# Antibody Fv variants against an HTH hxlR-type protein

The target is an HTH hxlR-type domain-containing protein from Bacteroidota: MPSCPGNSPKSQYQAVRDTLEVISGRWKLLILAALFMRPFRFRELSREIGITPRMLAKELQELAQHQLVSRTVCDTRPITVEYACTAHSRTLLPVVQAMSDWGYQHHEVVVGQKRADDPAHLLQSAAK

The starting Fv, with VH and VL each numbered sequentially: VH: QVQLQESGPGLVKPSQTLSLTCSFSGFSLSFLLQGVGWIRQPSGKGLEWLAYIYPRDLKGYNPSLKSRLTISKDTSKNQVSLKITSVTAADTAVYFCARVYARYLDYWGQGTLVTVSS VL: DIQMTQSTSSLSASVGDRVTITCRASQRIDGYLAWYQQKPGKAVKLLIYYGDKLQSGVPSRFSGSGSGTDYTLTISSLQQEDFATYFCQQSYTSSWTFGQGTKLEIK

This is the structural model for those sequences.
Amino acid sequence: MPSCPGNSPKSQYQAVRDTLEVISGRWKLLILAALFMRPFRFRELSREIGITPRMLAKELQELAQHQLVSRTVCDTRPITVEYACTAHSRTLLPVVQAMSDWGYQHHEVVVGQKRADDPAHLLQSAAK
Amino acid sequence: QVQLQESGPGLVKPSQTLSLTCSFSGFSLSFLLQGVGWIRQPSGKGLEWLAYIYPRDLKGYNPSLKSRLTISKDTSKNQVSLKITSVTAADTAVYFCARVYARYLDYWGQGTLVTVSS
Amino acid sequence: DIQMTQSTSSLSASVGDRVTITCRASQRIDGYLAWYQQKPGKAVKLLIYYGDKLQSGVPSRFSGSGSGTDYTLTISSLQQEDFATYFCQQSYTSSWTFGQGTKLEIK
């Protein structure tokens, strides 16, 4: 019998596409990376990643729709709102790490030398 | 292998400023998600978080002590410093530094005892 | 601030026992909880992060569980080297807090 086209490669493309639907754009993974480190108030987060308040509000709404961030009204004076990663978003931590690692490698290829803050550069120095 | 070592004055007089240094190896404060935290433990008591610092000078302080605490880093020397102003006997403790990875303290130094006494 | 309560300050058990240590948060912390082991004269050691994830190099007899406000550290078969004080810690907020500790004594 002729073999059917494998559903594995097409299924894997769909899985990647599903991921991109959730995390695509300039900002979503940067927002999550910041929130992996600690919760942020809105203006703190805007400053940390260099995103405009209007764009941040849109990005946070989309991340919340995918259950990746949560919003908490804090009992403070004045009342504050904090954003934090959900349990589900923590499963993206290896993805963020892999993207960072690849970004450092890509920089070295394009520029011809490691970034000064490259972890691999610092590990080489420690290993001497 | 990640290693951290605290250094401090051992003895400090009341009202003075306590200065502590954490020297570390096996990681860098230039890497996203990694930072250094300070924790203290008075004799026979529990652990109290003091401060953390991540790359890009992203900092946090214990709110009850915030007015007295300053954390800073020297990335080129792989060092983090903590200053505590206006010390009293209540600041006598073993002081630890530890690596922070995405909010958890995964490697700790051995600690250094600081005694505040006239 | 989130208060972390370890209701048992000390407990005794024999080698081979199954031991549980509990930790309760004053509000939900969504699994942002870690467990640490402190032995006299040794560096503090991370055992469990994110409520139930085992740190590399930690023996598999240690496990974490719980959700919301209630969390448990379990040692499935207590060993002589497990004599220590155990602390929980929340990192849900930007103000991290520890429980007061539970000292585990081996009979």

Every structure and outcome here comes from computer modelling of the complex, and nothing has been measured in a lab.

## Trial 1: VL S94->Y

VL S94->Y puts a large aromatic ring in CDR-L3, where the small serine rests against target P39. The mutation is predicted to be deleterious, so the starting Fv remains the best design so far.

The variant has no reliable modelled position on the target, which leaves the tyrosine's contacts unknown. One possibility is that there is too little room for a ring beside this target loop.

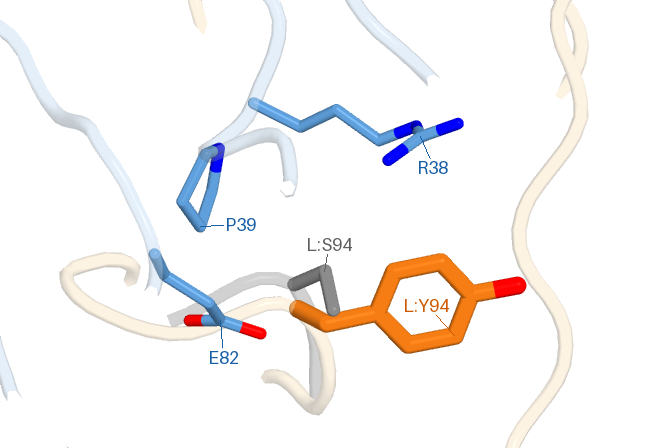
VL S94->Y is shown with target R38, P39 and E82, with the old side chain in gray, the new one in orange and target residues in blue. The close-ups each come from a single predicted structure, whose polar contacts are dashed; the discussion ignores those that don't recur across predictions.

## Trial 2: VH L33->R and VL S94->W

VH L33->R replaces a CDR-H1 leucine that lies against target F36 and L93, while VL S94->W replaces the serine next to target P39. The pair underperforms in silico and is dropped.

Neither new side chain can be placed with confidence. A charged arginine probably suits the hydrophobic helix residues poorly, and tryptophan may crowd the loop as tyrosine might, but the two effects cannot be separated.

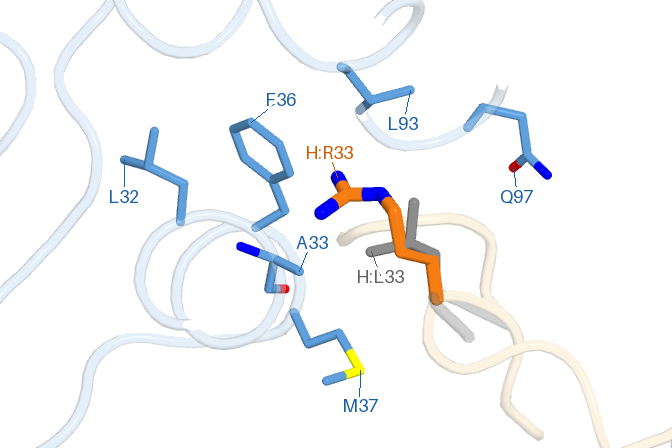
VH L33->R, laid onto the earlier design's pose, is shown with target L32, A33, F36, M37, L93 and Q97.

## Trial 3: VH Y52->Q and VH Y54->I

VH Y52->Q and VH Y54->I remove two aromatic rings from CDR-H2. VH Y52 leans on target R38, and VH Y54 both touches target M37 and hydrogen bonds to its backbone. The predicted effect is negative, and both tyrosines stay.

The modelled complex is too uncertain to show new contacts. Isoleucine cannot make a side-chain hydrogen bond, and glutamine offers arginine less flat surface than a ring does, so either mutation could contribute.

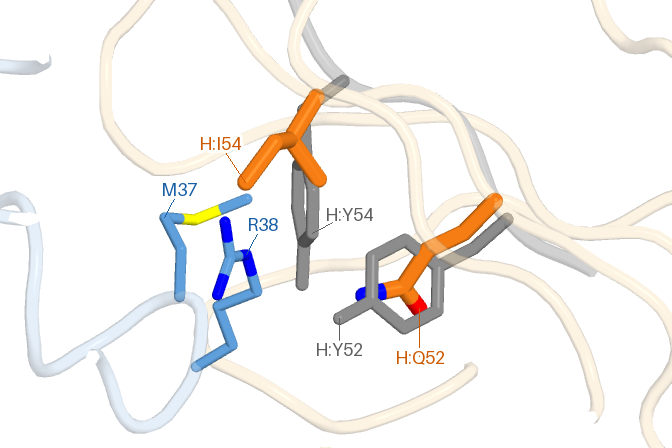
VH Y54->I and VH Y52->Q are shown with target M37 and R38.

## Trial 4: VH Q34->Y

VH Q34->Y enlarges a CDR-H1 residue that has no consistent contact with the target. This variant underperforms the starting Fv in silico and is set aside.

Its placement on the target is unresolved, and the contacts do not explain the result.

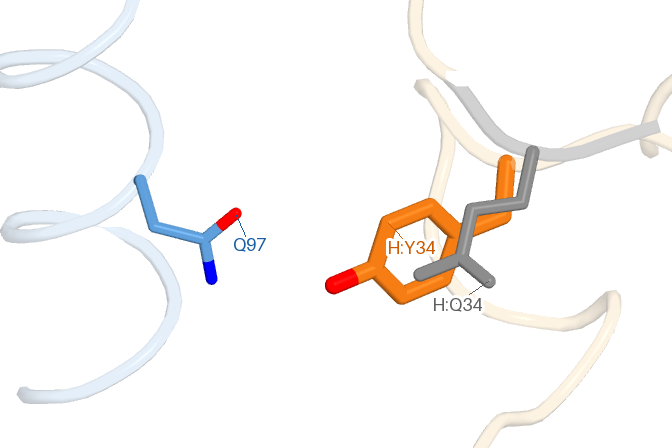
VH Q34->Y is shown with target Q97.

## Trial 5: VH Y101->E and VL Y32->W

VH Y101->E replaces the CDR-H3 tyrosine that hydrogen bonds to target Q97. VL Y32->W replaces a CDR-L1 tyrosine that sits against target C85 and R90 and hydrogen bonds to the C85 backbone. Together they are predicted to be deleterious, so the best design so far is unchanged.

No dependable geometry emerges. Glutamate loses the ring and brings a charge that may be costly to bury, whereas tryptophan at least stays aromatic, but this trial alone cannot assign blame.

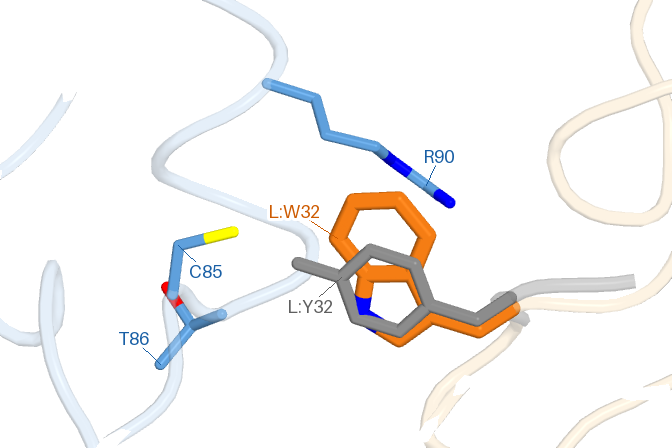
VL Y32->W is shown with target C85, T86 and R90.

## Trial 6: VH Y101->T

VH Y101->T keeps a hydroxyl on the residue that hydrogen bonds to target Q97, but mounts it on a much shorter side chain. The predicted effect is negative, and tyrosine is retained.

Where the threonine ends up is unclear. A hydroxyl alone seems insufficient, probably because the ring supplies both the reach to the target helix and a surface to lay against it.

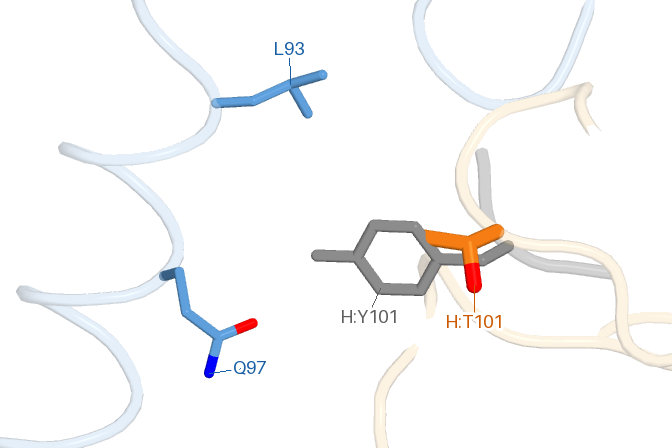
VH Y101->T is shown with target L93 and Q97.

## Trial 7: VH Y54->I

VH Y54->I, now on its own, replaces the tyrosine that contacts target M37 and hydrogen bonds to its backbone. It is predicted to be deleterious and is not kept.

The isoleucine's contacts cannot be read reliably, but this half of trial 3 is enough to set the design back. The likely cause is loss of the hydroxyl, the flat ring or both.

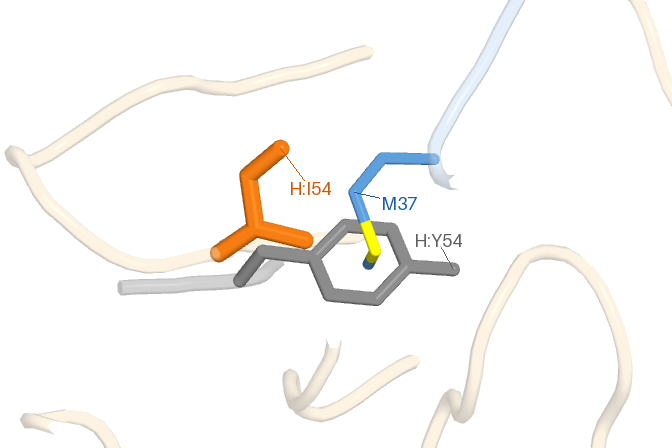
VH Y54->I is shown with target M37.

## Trial 8: VH Y54->F and VH Y101->L

VH Y54->F and VH Y101->L make nonpolar residues of the tyrosines that hydrogen bond to the target M37 backbone and to target Q97, respectively. In silico, the combination underperforms the best design so far and is discarded.

The prediction does not settle on a trustworthy arrangement. Neither new side chain can hydrogen bond, which fits a role for the hydroxyls. Because VH Y101 changes too, the trial does not show whether phenylalanine alone would be tolerated at VH 54.

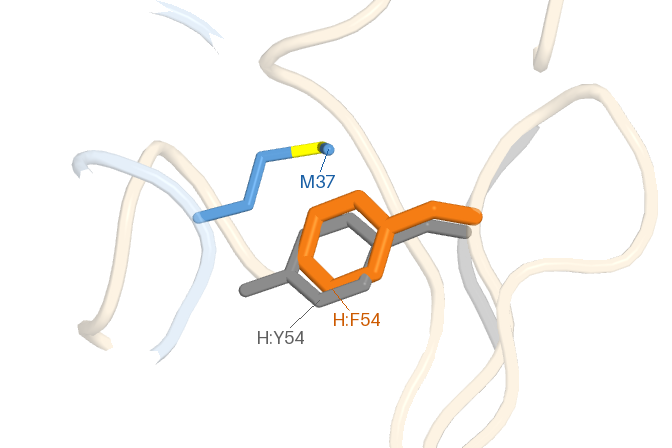
VH Y54->F is shown with target M37.

## Trial 9: VH S28->T

VH S28->T adds a methyl group to a CDR-H1 serine that touches target L122. The predicted effect is negative, so serine stays.

The variant docks too uncertainly to describe. Branching close to the backbone might disturb the loop, but the contacts offer no clear explanation.

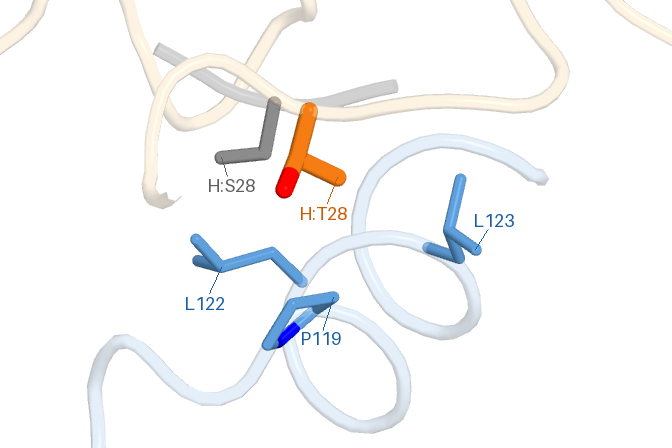
VH S28->T is shown with target P119, L122 and L123.

## Trial 10: VH Y52->R

VH Y52->R swaps the CDR-H2 ring lying against target R38 for a long, basic side chain. The mutation is predicted to be deleterious, and the starting Fv is still the best design so far.

The arginine has no well-defined position in the complex. Repulsion from target R38 is a reasonable guess, as is loss of the aromatic surface, which the glutamine in trial 3 also lacks.

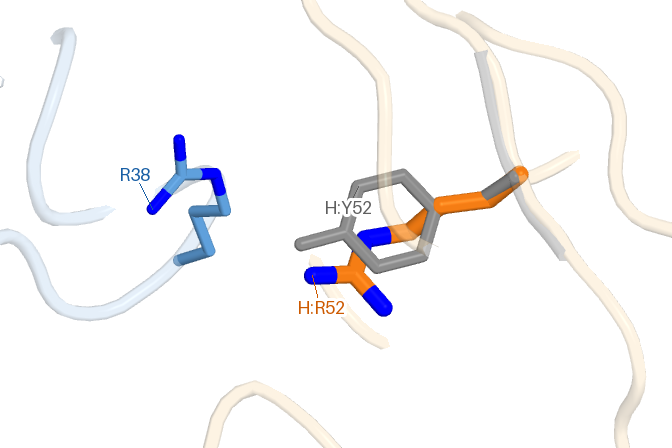
VH Y52->R, laid onto the earlier design's pose, is shown with target R38.

## Trial 11: VH G60->D

VH G60->D adds a short acidic side chain in CDR-H2, where glycine makes no lasting contact with the target. The variant outperforms the starting Fv in silico by a large margin and becomes the best design so far.

VH D60 lies against target R38 and forms a salt bridge with it, while VH Y52 loses its contact with that arginine. The gain probably comes from giving a charge partner to a target loop residue that the binder already touches with its own positively charged VH R103.

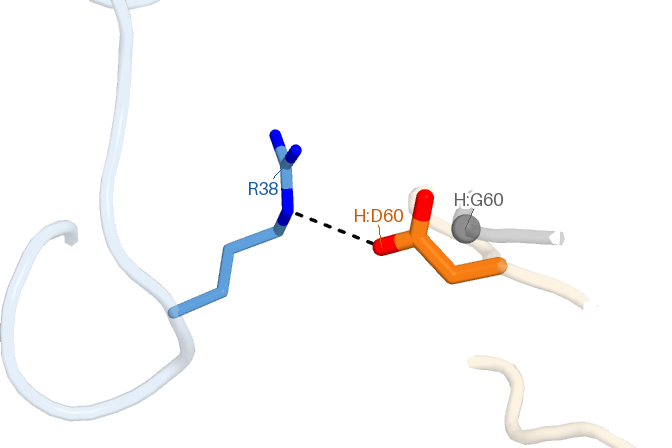
VH G60->D is shown with target R38.

## Trial 12: VH Q34->Y

VH Q34->Y is now made in the design carrying VH D60, where the glutamine still has no regular target partner. It is predicted to be neutral and is not carried forward.

The tyrosine only grazes target Q97, which probably adds little. Since the same mutation is unfavorable in trial 4, its effect appears to depend on the rest of the interface.

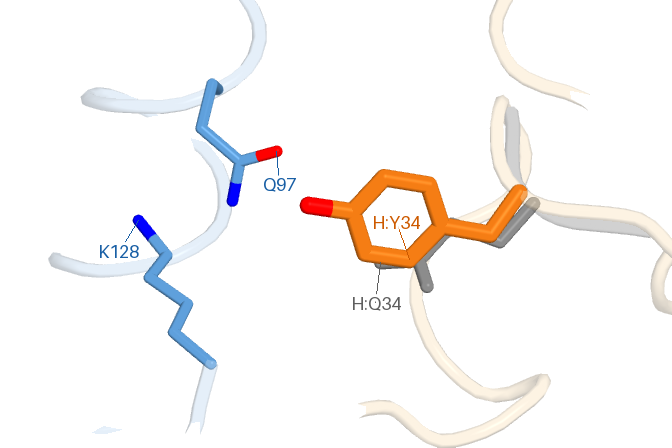
VH Q34->Y is shown with target Q97 and K128.

## Trial 13: VH F31->Y

VH F31->Y adds a hydroxyl to a CDR-H1 ring. The phenylalanine touches target P119 in the starting Fv, but in the best design so far it lies along target Q97, S100 and Y104. The predicted effect is positive, and the mutation is kept alongside VH D60.

VH Y31 hydrogen bonds to target D101 and rests against target Y104 and P119. Elsewhere, VH L33 picks up contact with target L93, and VH Y52 with target R38. The likely benefit is a donor for the acidic helix residue, with the ring still available for packing.

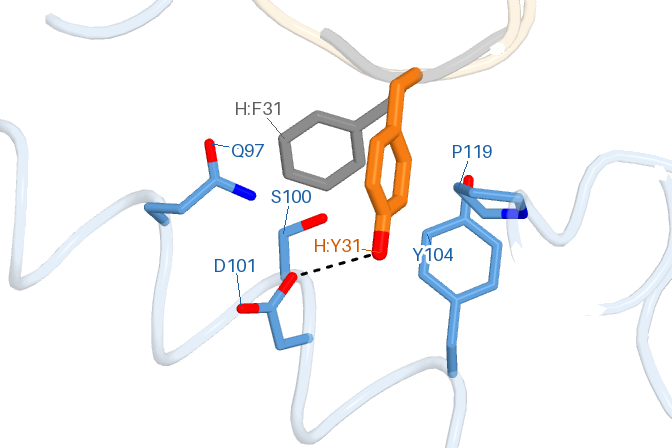
VH F31->Y is shown with target Q97, S100, D101, Y104 and P119.

## Trial 14: VH Y31->R and VL Y32->W

VH Y31->R replaces the tyrosine that hydrogen bonds to target D101 and touches target Y104 and P119. VL Y32->W replaces the one that hydrogen bonds to the target C85 backbone and leans on target R90. The pair is predicted to be beneficial, and both mutations are kept.

VH R31 forms a salt bridge with target D101 and stays against target Y104. VL W32 covers target C85 and R90 without the backbone hydrogen bond. Also lost are the contacts of VH S28 with target P119 and VH Y52 with target R38, along with the hydrogen bond from VH S30 to the target D117 backbone. The charge pair, the broader ring or both may outweigh these losses, but neither mutation is tested alone.

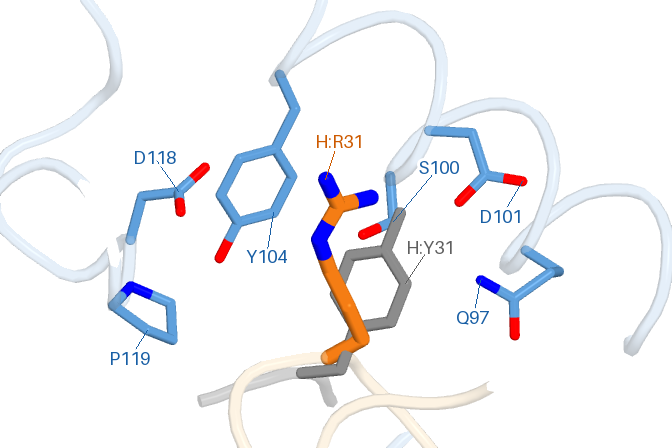
VH Y31->R is shown with target Q97, S100, D101, Y104, D118 and P119.

## The best design and what the predictions favor

The best design overall is the one from trial 14: VH: QVQLQESGPGLVKPSQTLSLTCSFSGFSLSRLLQGVGWIRQPSGKGLEWLAYIYPRDLKDYNPSLKSRLTISKDTSKNQVSLKITSVTAADTAVYFCARVYARYLDYWGQGTLVTVSS VL: DIQMTQSTSSLSASVGDRVTITCRASQRIDGWLAWYQQKPGKAVKLLIYYGDKLQSGVPSRFSGSGSGTDYTLTISSLQQEDFATYFCQQSYTSSWTFGQGTKLEIK

It differs from the start by VH F31->R, VH G60->D and VL Y32->W. It far outperforms the starting Fv in silico, and its interface is modelled with confidence.

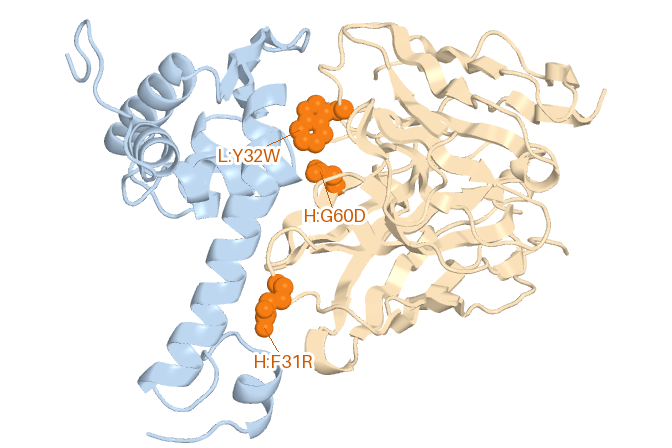
The whole final complex is shown with the target in pale blue, the binder in pale orange and the side chains that differ from the start as orange spheres.

The predictions favor a binder that supplies partners for the target's charged residues. The clearest case is aspartate at VH 60, facing target R38. At VH 31 they favor a long side chain that can donate a hydrogen bond to target D101 while resting on target Y104, either tyrosine or, in combination with VL W32, arginine.

The rest of the modelled interface is largely aromatic and hydrophobic. Tyrosines at VH 54 and VH 101 combine packing with hydrogen bonds to the target M37 backbone and target Q97. VH L33 meets target F36 and L93, and the rings of VL W32 and VL Y50 lie against target R90. VH R103 hydrogen bonds to the backbone of target L35 and F36, though it is never varied.

The predictions argue against shortening VH Y54 or VH Y101, placing arginine at VH 52, putting a bulky ring at VL 94 or using threonine at VH 28. Tyrosine at VH 34 brings no gain, and a charge at VH 33 looks unfavorable, although that rests on a paired mutation.